# Tuning a nanobody against the regulatory protein ArsR

The target, ArsR from Fluviicola (possibly one domain of it): MGAIKFANYPQTQIRKSDVARAVSVPARITILKEIIAEGRTNGLYLTEVLRLSQPTIHHHLMVLKSSGLIKGDYFEESYFWYLNSECENELNAISWFLED

The starting nanobody: QVQLQESGGGLVQAGGSLRLSCAASGNRFTKSRRGWYRQAPGKEREFVAAISVRDRTRYADSVKGRFTISRDNAKNTVYLQMNSLKPEDTAVYYCASLVRLYWGQGTQVTVSS

Predicted starting complex, target first:
């Protein structure tokens, strides 16, 4: 009885795939553009301006976080989302999606 | 890529004023939150001020009331008006875009007592 082997992709391909997924939906492009313009955002504000439910906004933020493009943290007792400062290469790679 | 160019640094006596400028050029990310950071010899680079596309401003506690960040959209330029300068403001001042992703070359500000 041999061990079952599963295909493993290189970590760099997984990361590239995650970044590509991040920009595959217009709502996530809009969220990134808001963060670029303002430096940070929050879920309540995004719910209002995108006119999407809080669970939907949360899902989008989680996809963006999982891609490594954004981080979230508390600042003065409010939770904010901002760009990951270590993702210059990824941001440059998707810049076409973020420019008008 | 956005390119950032600082100017306006120099030598000034304590209590004086300087105005720094940061012009942005290039074909990407020119409409973004802009900021000023500074680095004194032997110290880490620290935040000074920022302004968003919608003119929301933030300041480090050490400069509140003395420094004012502003911008001119027609020139794609951000300014830092520095008043009541102190010797501890002596540093190289850098402008940045996208928080800390793109940087200018820096401009020296020296405040003598």
């Amino acid at each position: 009885m041999g061990a079952i082997k599963f295909a493993n992709y290189p970590q760099t391909q997984i990361r590239k795939s995650d970044v590509a997924r991040a920009v595959s939906v217009p709502a996530r492009i809009t969220i990134l553009k808001e963060i670029i313009a303002e430096g940070r955002t929050n879920g309540l504000y995004l719910t209002e301006v995108l006119r999407l439910s809080q669970p939907t906004i949360h899902h989008h933020l989680m996809v963006l976080k999982s891609s490594g493009l954004i981080k979230g943290d508390y600042f003065e007792e409010s939770y904010f989302w901002y760009l990951n400062s270590e993702c210059e290469n990824e941001l440059n790679a998707i810049s076409w999606f973020l420019e008008d | 890529q956005v390119q950032l160019q600082e100017s306006g640094g120099g030598l000034v006596q304590a209590g004086g004023s300087l105005r720094l400028s940061c012009a942005a050029s290039g074909n990407r990310f020119t409409k973004s939150r802009r900021g000023w950071y500074r680095q004194a010899p032997g110290k880490e680079r620290e935040f000074v001020a920022a302004i968003s596309v919608r003119d929301r401003t933030r300041y480090a506690d050490s400069v509140k009331g003395r420094f004012t960040i502003s911008r001119d959209n027609a020139k794609n330029t951000v300014y830092l008006q520095m008043n009541s300068l102190k010797p501890e403001d002596t540093a190289v001042y850098y402008c940045a875009s996208l928080v800390r992703l793109y940087w200018g070359q820096g401009t020296q500000v020296t405040v003598s007592s």

The site centers on the end of a target helix, E34 to E38, and a neighboring surface running from L83 to E99. The nanobody's CDR1 loop lays F29 against target I36, L91 and L98, CDR2 pairs arginines with target E34 and E38, and CDR3 reaches target L83, S85 and E88.

All structures and outcomes here are computed predictions about the interface, not measurements. Residues are numbered sequentially along each chain, not by an antibody scheme. Each mutant is compared with the baseline, the best design so far.

## 1. What does F29->W + K31->I + V53->T + Y102->R do?

Prediction: Binding weakens sharply, and the starting design remains the baseline.

The mutant cannot be placed reliably, so its contacts are unknown. Tryptophan may be too bulky for F29's hydrophobic site, but the substitutions also alter V53, which rests on target A37, and Y102, which hydrogen-bonds to target N92.

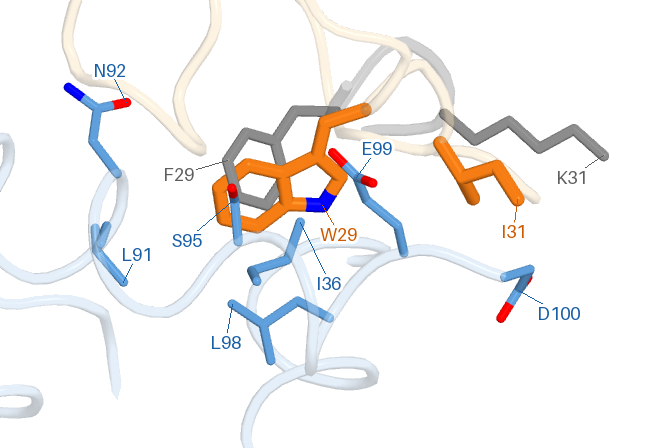
F29->W and K31->I near target I36, L91, L98 and E99, with old side chains gray, new ones orange and target residues blue. Each close-up shows one of several predicted models, with close polar atoms joined by dashes; the text goes by what most predictions agree on, which may be fewer bonds.

## 2. How does S32->G + R33->E + L98->N + R100->G fare?

Prediction: This set is predicted to strengthen binding and becomes the baseline.

Binder N98 keeps leucine's contact with target L83 and adds a hydrogen bond to the backbone of target I36. An amide plausibly suits a helix end, where backbone carbonyls lack partners. Binder E33 retains the backbone bond to I36 but loses the one to A37, while both new glycines only graze the target. Elsewhere, binder N27 gains a hydrogen bond to target N92. No single substitution can take the credit.

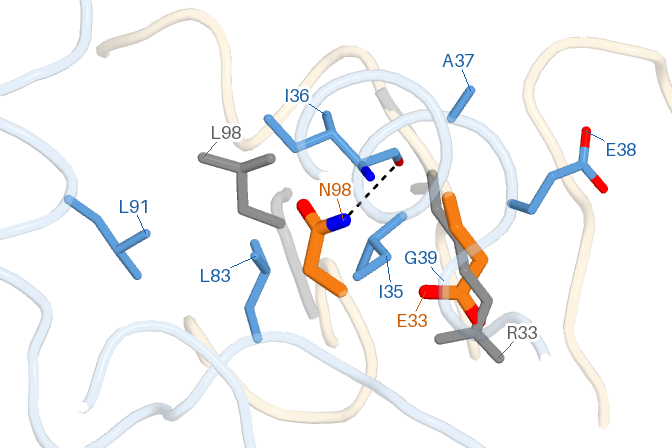
R33->E and L98->N beside target I36, A37, E38 and L83.

## 3. What happens with S52->I + Y102->K?

Prediction: Binding is much weaker, so the baseline stays.

In the baseline, binder S52 sits against target E38, and Y102 hydrogen-bonds to target E88. No dependable complex emerges for the mutant. Isoleucine may crowd E38, and lysine's charge may be a poor trade for the tyrosine ring.

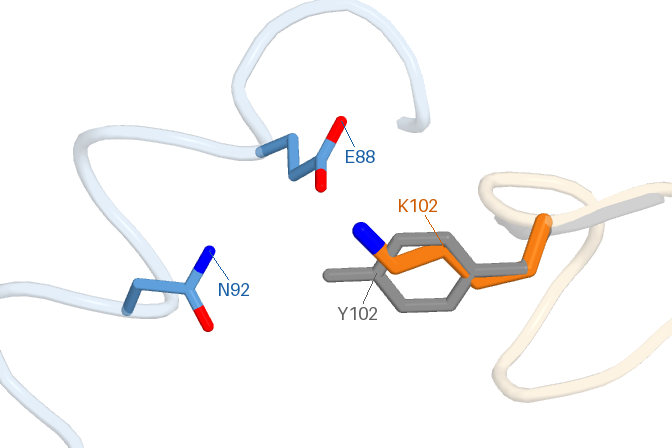
Y102->K overlaid on the earlier design's pose, near target E88 and N92.

## 4. What about N98->L + Y102->N?

Prediction: The pair is predicted to weaken binding greatly and is dropped.

Leucine at binder position 98 touches target I36, but its side chain cannot hydrogen-bond to the backbone there. The short N102 hardly reaches target E88, giving up tyrosine's packing and hydrogen bond. Either loss could matter.

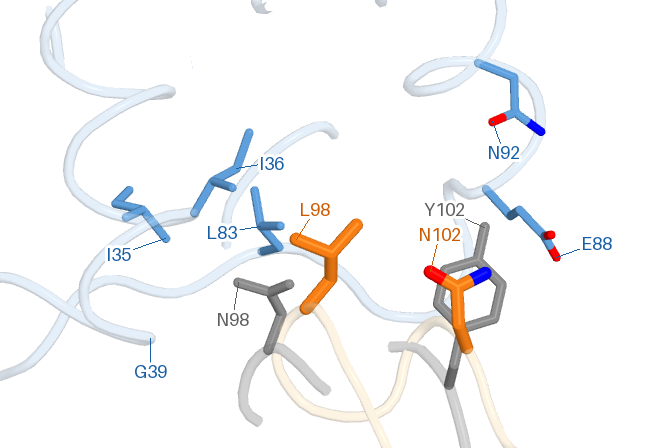
N98->L and Y102->N with target I36, L83, E88 and N92.

## 5. What does F29->L + T30->S + K31->R + R34->K do?

Prediction: Binding strengthens, and all four substitutions carry forward.

Binder R31 forms a salt bridge with target E99, where lysine had no stable partner, perhaps because arginine reaches farther. L29 keeps target I36 and L91, trading L83 and L98 for N92. Binder positions 30 and 34 make no lasting contact before or after. The salt bridge is a plausible contributor, though it is not tested alone.

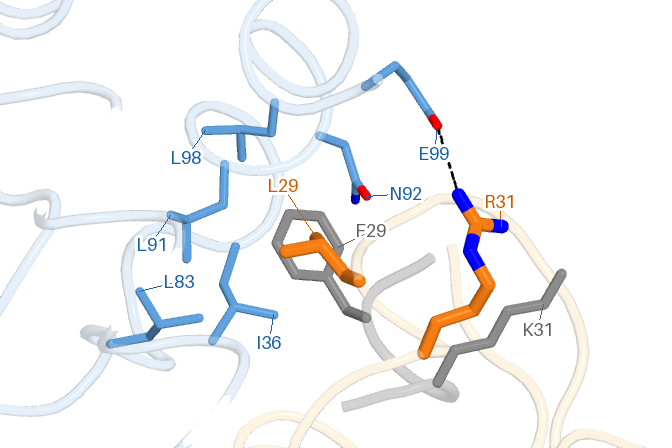
F29->L and K31->R among target I36, L91, N92 and E99.

## 6. How does L29->S + S52->D fare?

Prediction: A large loss of binding is expected, and the baseline holds.

The mutant's placement is uncertain, leaving only chemical inference. Serine would strip hydrophobic cover from target I36 and L91, and aspartate would put a negative charge against target E38.

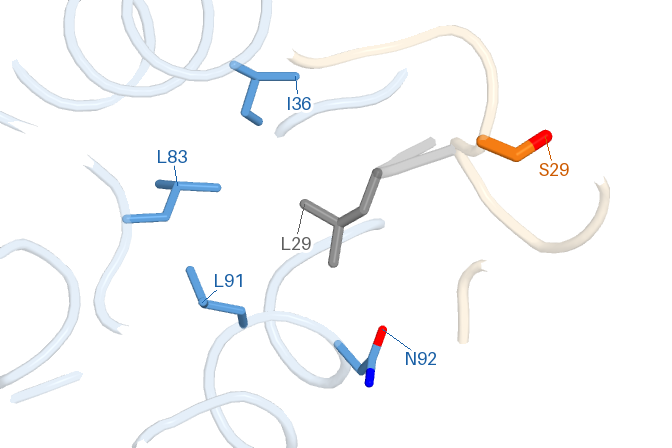
L29->S overlaid on the earlier design's pose, near target I36, L83, L91 and N92.

## 7. What happens with S52->R + R54->K?

Prediction: Together they weaken binding markedly, and neither is kept.

Binder R52 gains a salt bridge to target E38 and a hydrogen bond to its backbone. K54, however, loses the bridges that arginine made to target E34 and E38. Extra bonding to E38 apparently cannot replace an arginine that spans both glutamates.

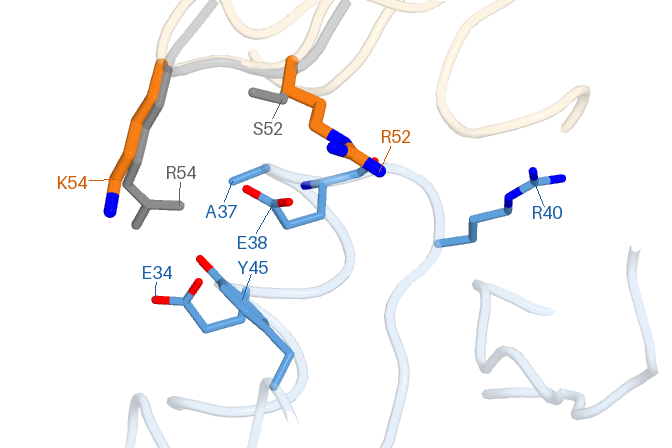
S52->R and R54->K facing target E34, E38 and Y45.

## 8. What about N27->H + E33->S + R56->Y + L101->T?

Prediction: Binding falls steeply, leaving the baseline unchanged.

There is no trustworthy arrangement to explain why. The substitutions put at risk binder N27's hydrogen bond to target N92, R56's salt bridge to target E38, and L101's fit against target S85, E88 and L91.

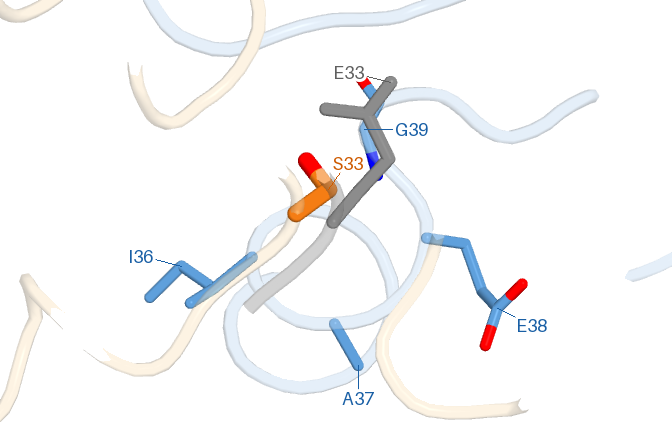
E33->S alongside target I36, A37, E38 and G39.

## 9. What does G32->Q + V99->L do?

Prediction: This mutant is predicted to weaken binding substantially and is set aside.

Both larger side chains add contact: binder Q32 with target I36, and L99 with target Y82. Yet binder L29 loses I36, and Q1 and N27 lose their hydrogen bonds to target N92. The added bulk may nudge the nanobody away from more useful interactions.

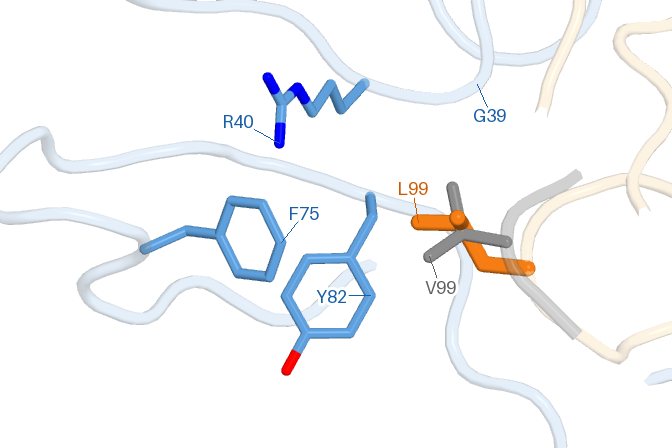
V99->L near target G39, R40, F75 and Y82.

## 10. How does R28->I + V99->G fare?

Prediction: Stronger binding is expected, making this the new baseline.

Like the arginine it replaces, binder I28 lies against target L98 and E99. The hydrogen bond to the L98 backbone gives way to one from I28's own backbone to E99. Binder G99 lets go of target G39, while N98 settles against target I36 and S52 hydrogen-bonds to target E38. Smaller side chains may let the loops seat better.

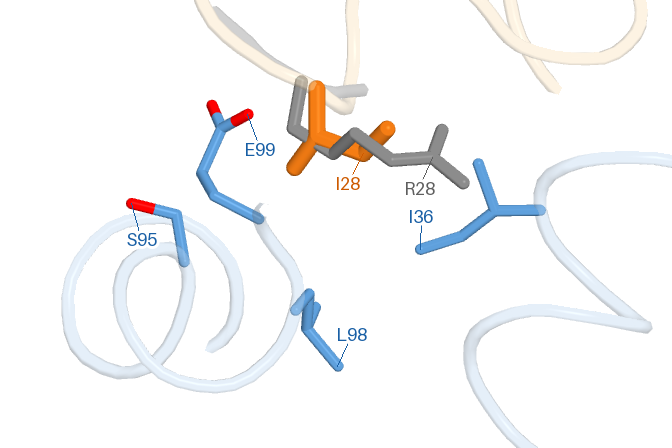
R28->I beside target S95, L98 and E99.

## 11. What happens with E33->R + R54->K?

Prediction: Binding weakens, so the pair is not carried forward.

Binder R33 adds a backbone bond to target A37. K54 still touches target E38, but the salt bridges to E34 and E38 are gone. Their loss is a likely cost, suggesting that equal charge does not make lysine a substitute for arginine.

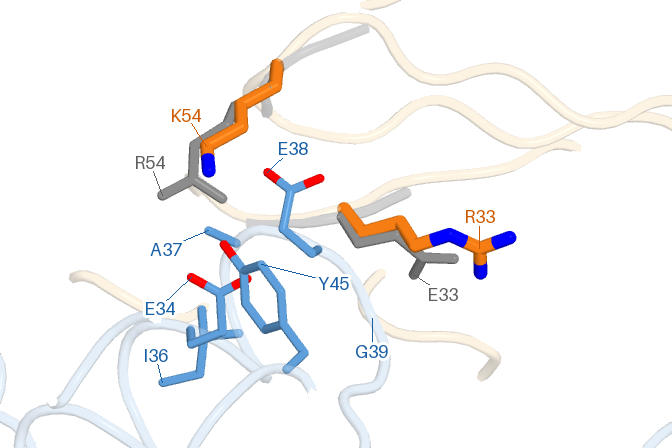
E33->R and R54->K with target E34, I36, A37 and E38.

## 12. What about I28->R + E33->D + S52->G + R54->K?

Prediction: The combination weakens binding severely, and the baseline stands.

Binder G52 loses serine's hydrogen bond to target E38, K54 keeps a salt bridge only with target E34, and R28 lacks isoleucine's contact with target L98. D33 adds a backbone bond to target A37, but binder R31's salt bridge and N98's hydrogen bond both vanish. The losses span all three loops.

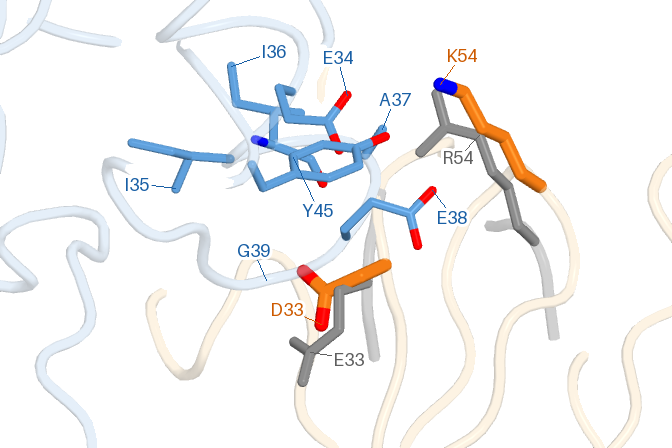
E33->D and R54->K near target E34, I36, A37 and E38.

## 13. What does G32->S + N98->D do?

Prediction: Much weaker binding is expected, and both substitutions are discarded.

Aspartate resembles asparagine in shape, but its charged side chain cannot donate a hydrogen bond. Binder D98 loses the bond to target I36's backbone, a plausible source of the decline. S32 gains contact with I36, while binder I28 and R31 lose their polar links to target E99.

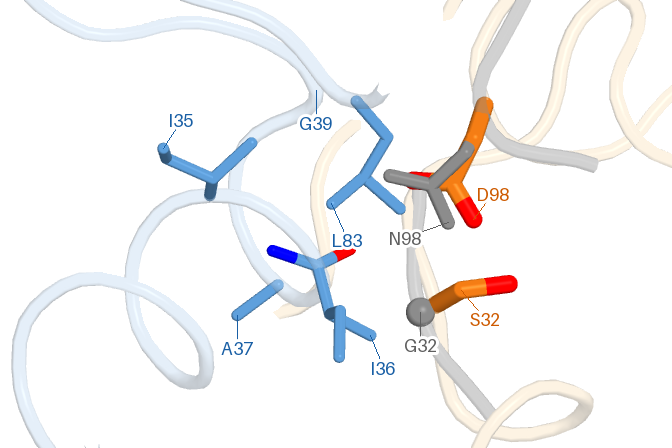
N98->D and G32->S around target I36, A37 and L83.

## 14. How does G32->D + S52->D fare?

Prediction: These substitutions are predicted to weaken binding drastically, so the baseline remains.

The mutant finds no convincing position on the target. One aspartate would sit by hydrophobic target I36, and the other would replace a hydrogen-bond partner of target E38 with a like charge. Charge burial and repulsion are reasonable guesses.

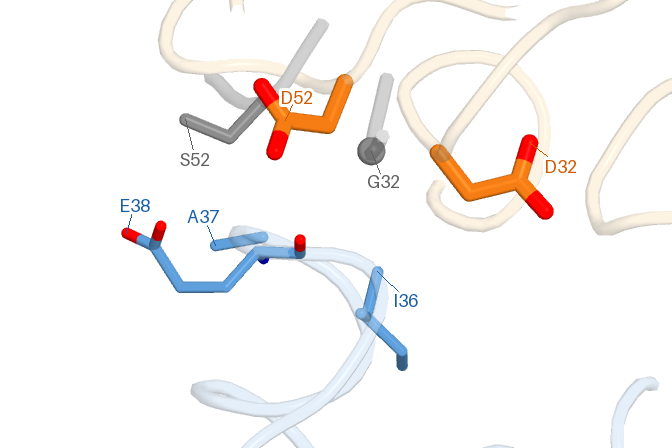
S52->D and G32->D next to target I36, A37 and E38.

## 15. What happens with G32->S + E33->Y + S52->T + R58->N?

Prediction: Binding is weaker, and the mutant is not adopted.

Binder S32 meets target I36, Y33 bonds through its backbone to I36 and A37, and T52 preserves the hydrogen bond to target E38. N58 removes a like-charge pairing with target R40, along with the packing there. Binder R56 also loses its salt bridge to E38, which may outweigh any relief.

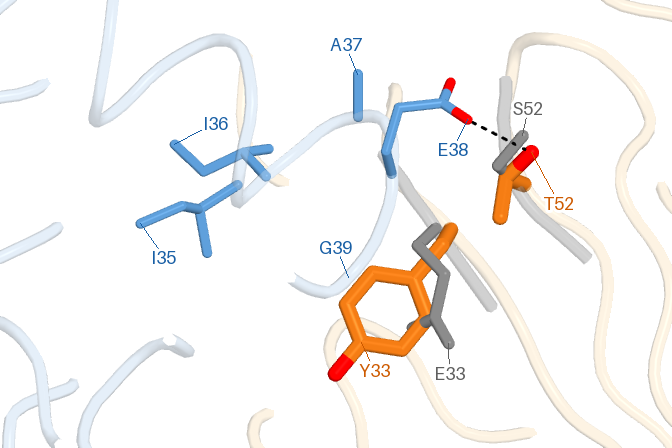
E33->Y and S52->T beside target I36, A37, E38 and G39.

## 16. What about N27->Q + R31->N + R56->Q + N98->D?

Prediction: Binding weakens considerably, and the baseline is retained.

Each substitution removes a polar link. Binder Q27 no longer bonds to target N92, N31 and Q56 give up the salt bridges to target E99 and E38, and D98 touches target I36 without bonding to its backbone. Their individual costs cannot be separated.

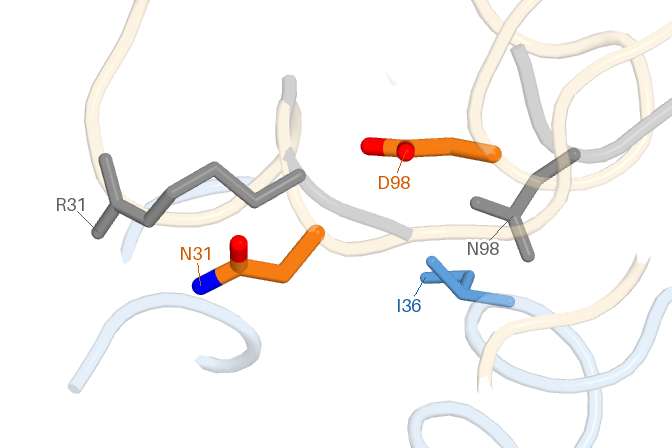
N98->D and R31->N with target I36, the old binder overlaid on the new pose.

## What does this target want from a binder?

The best design is mutant 10, which also carries the substitutions of mutants 2 and 5. Its interface is modelled with confidence, and it is predicted to bind far better than the starting nanobody.

Its sequence: QVQLQESGGGLVQAGGSLRLSCAASGNILSRGEKGWYRQAPGKEREFVAAISVRDRTRYADSVKGRFTISRDNAKNTVYLQMNSLKPEDTAVYYCASNGGLYWGQGTQVTVSS

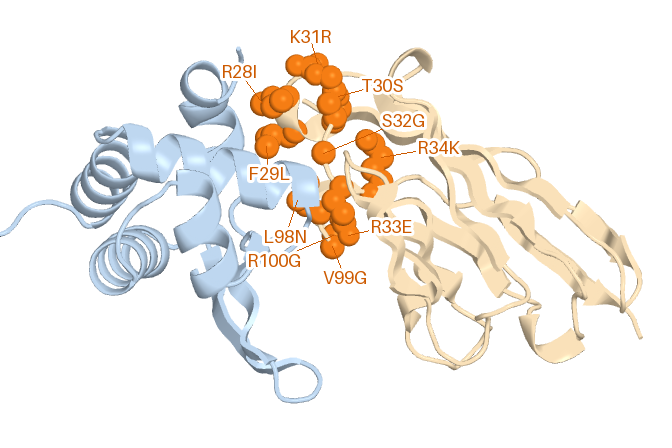
The whole final complex, with the target pale blue, the binder pale orange and side chains that differ from the start as orange spheres.

Because substitutions always come in groups, preferences at single positions are inferences. At the target's helix end, the predictions favor backbone pairing from binder positions 33 and 53, plus an asparagine at 98 to bond with the backbone of target I36. Hydrophobic binder residues I28, L29 and L101 cover the adjoining surface around target I36, L91 and L98, while N27 and Y102 hydrogen-bond to target N92.

For the target's glutamates, the predictions favor arginines: binder R31 for E99, R54 for E34 and E38, and R56 for E38. They also favor a small hydroxyl side chain at binder position 52 and glycine at 32 and 99.

The changes to avoid, on these predictions, are aspartate at binder positions 32, 52 or 98, lysine at 54, neutral replacements for the salt-bridging arginines, and extra bulk that gains a local contact at the expense of others across the interface.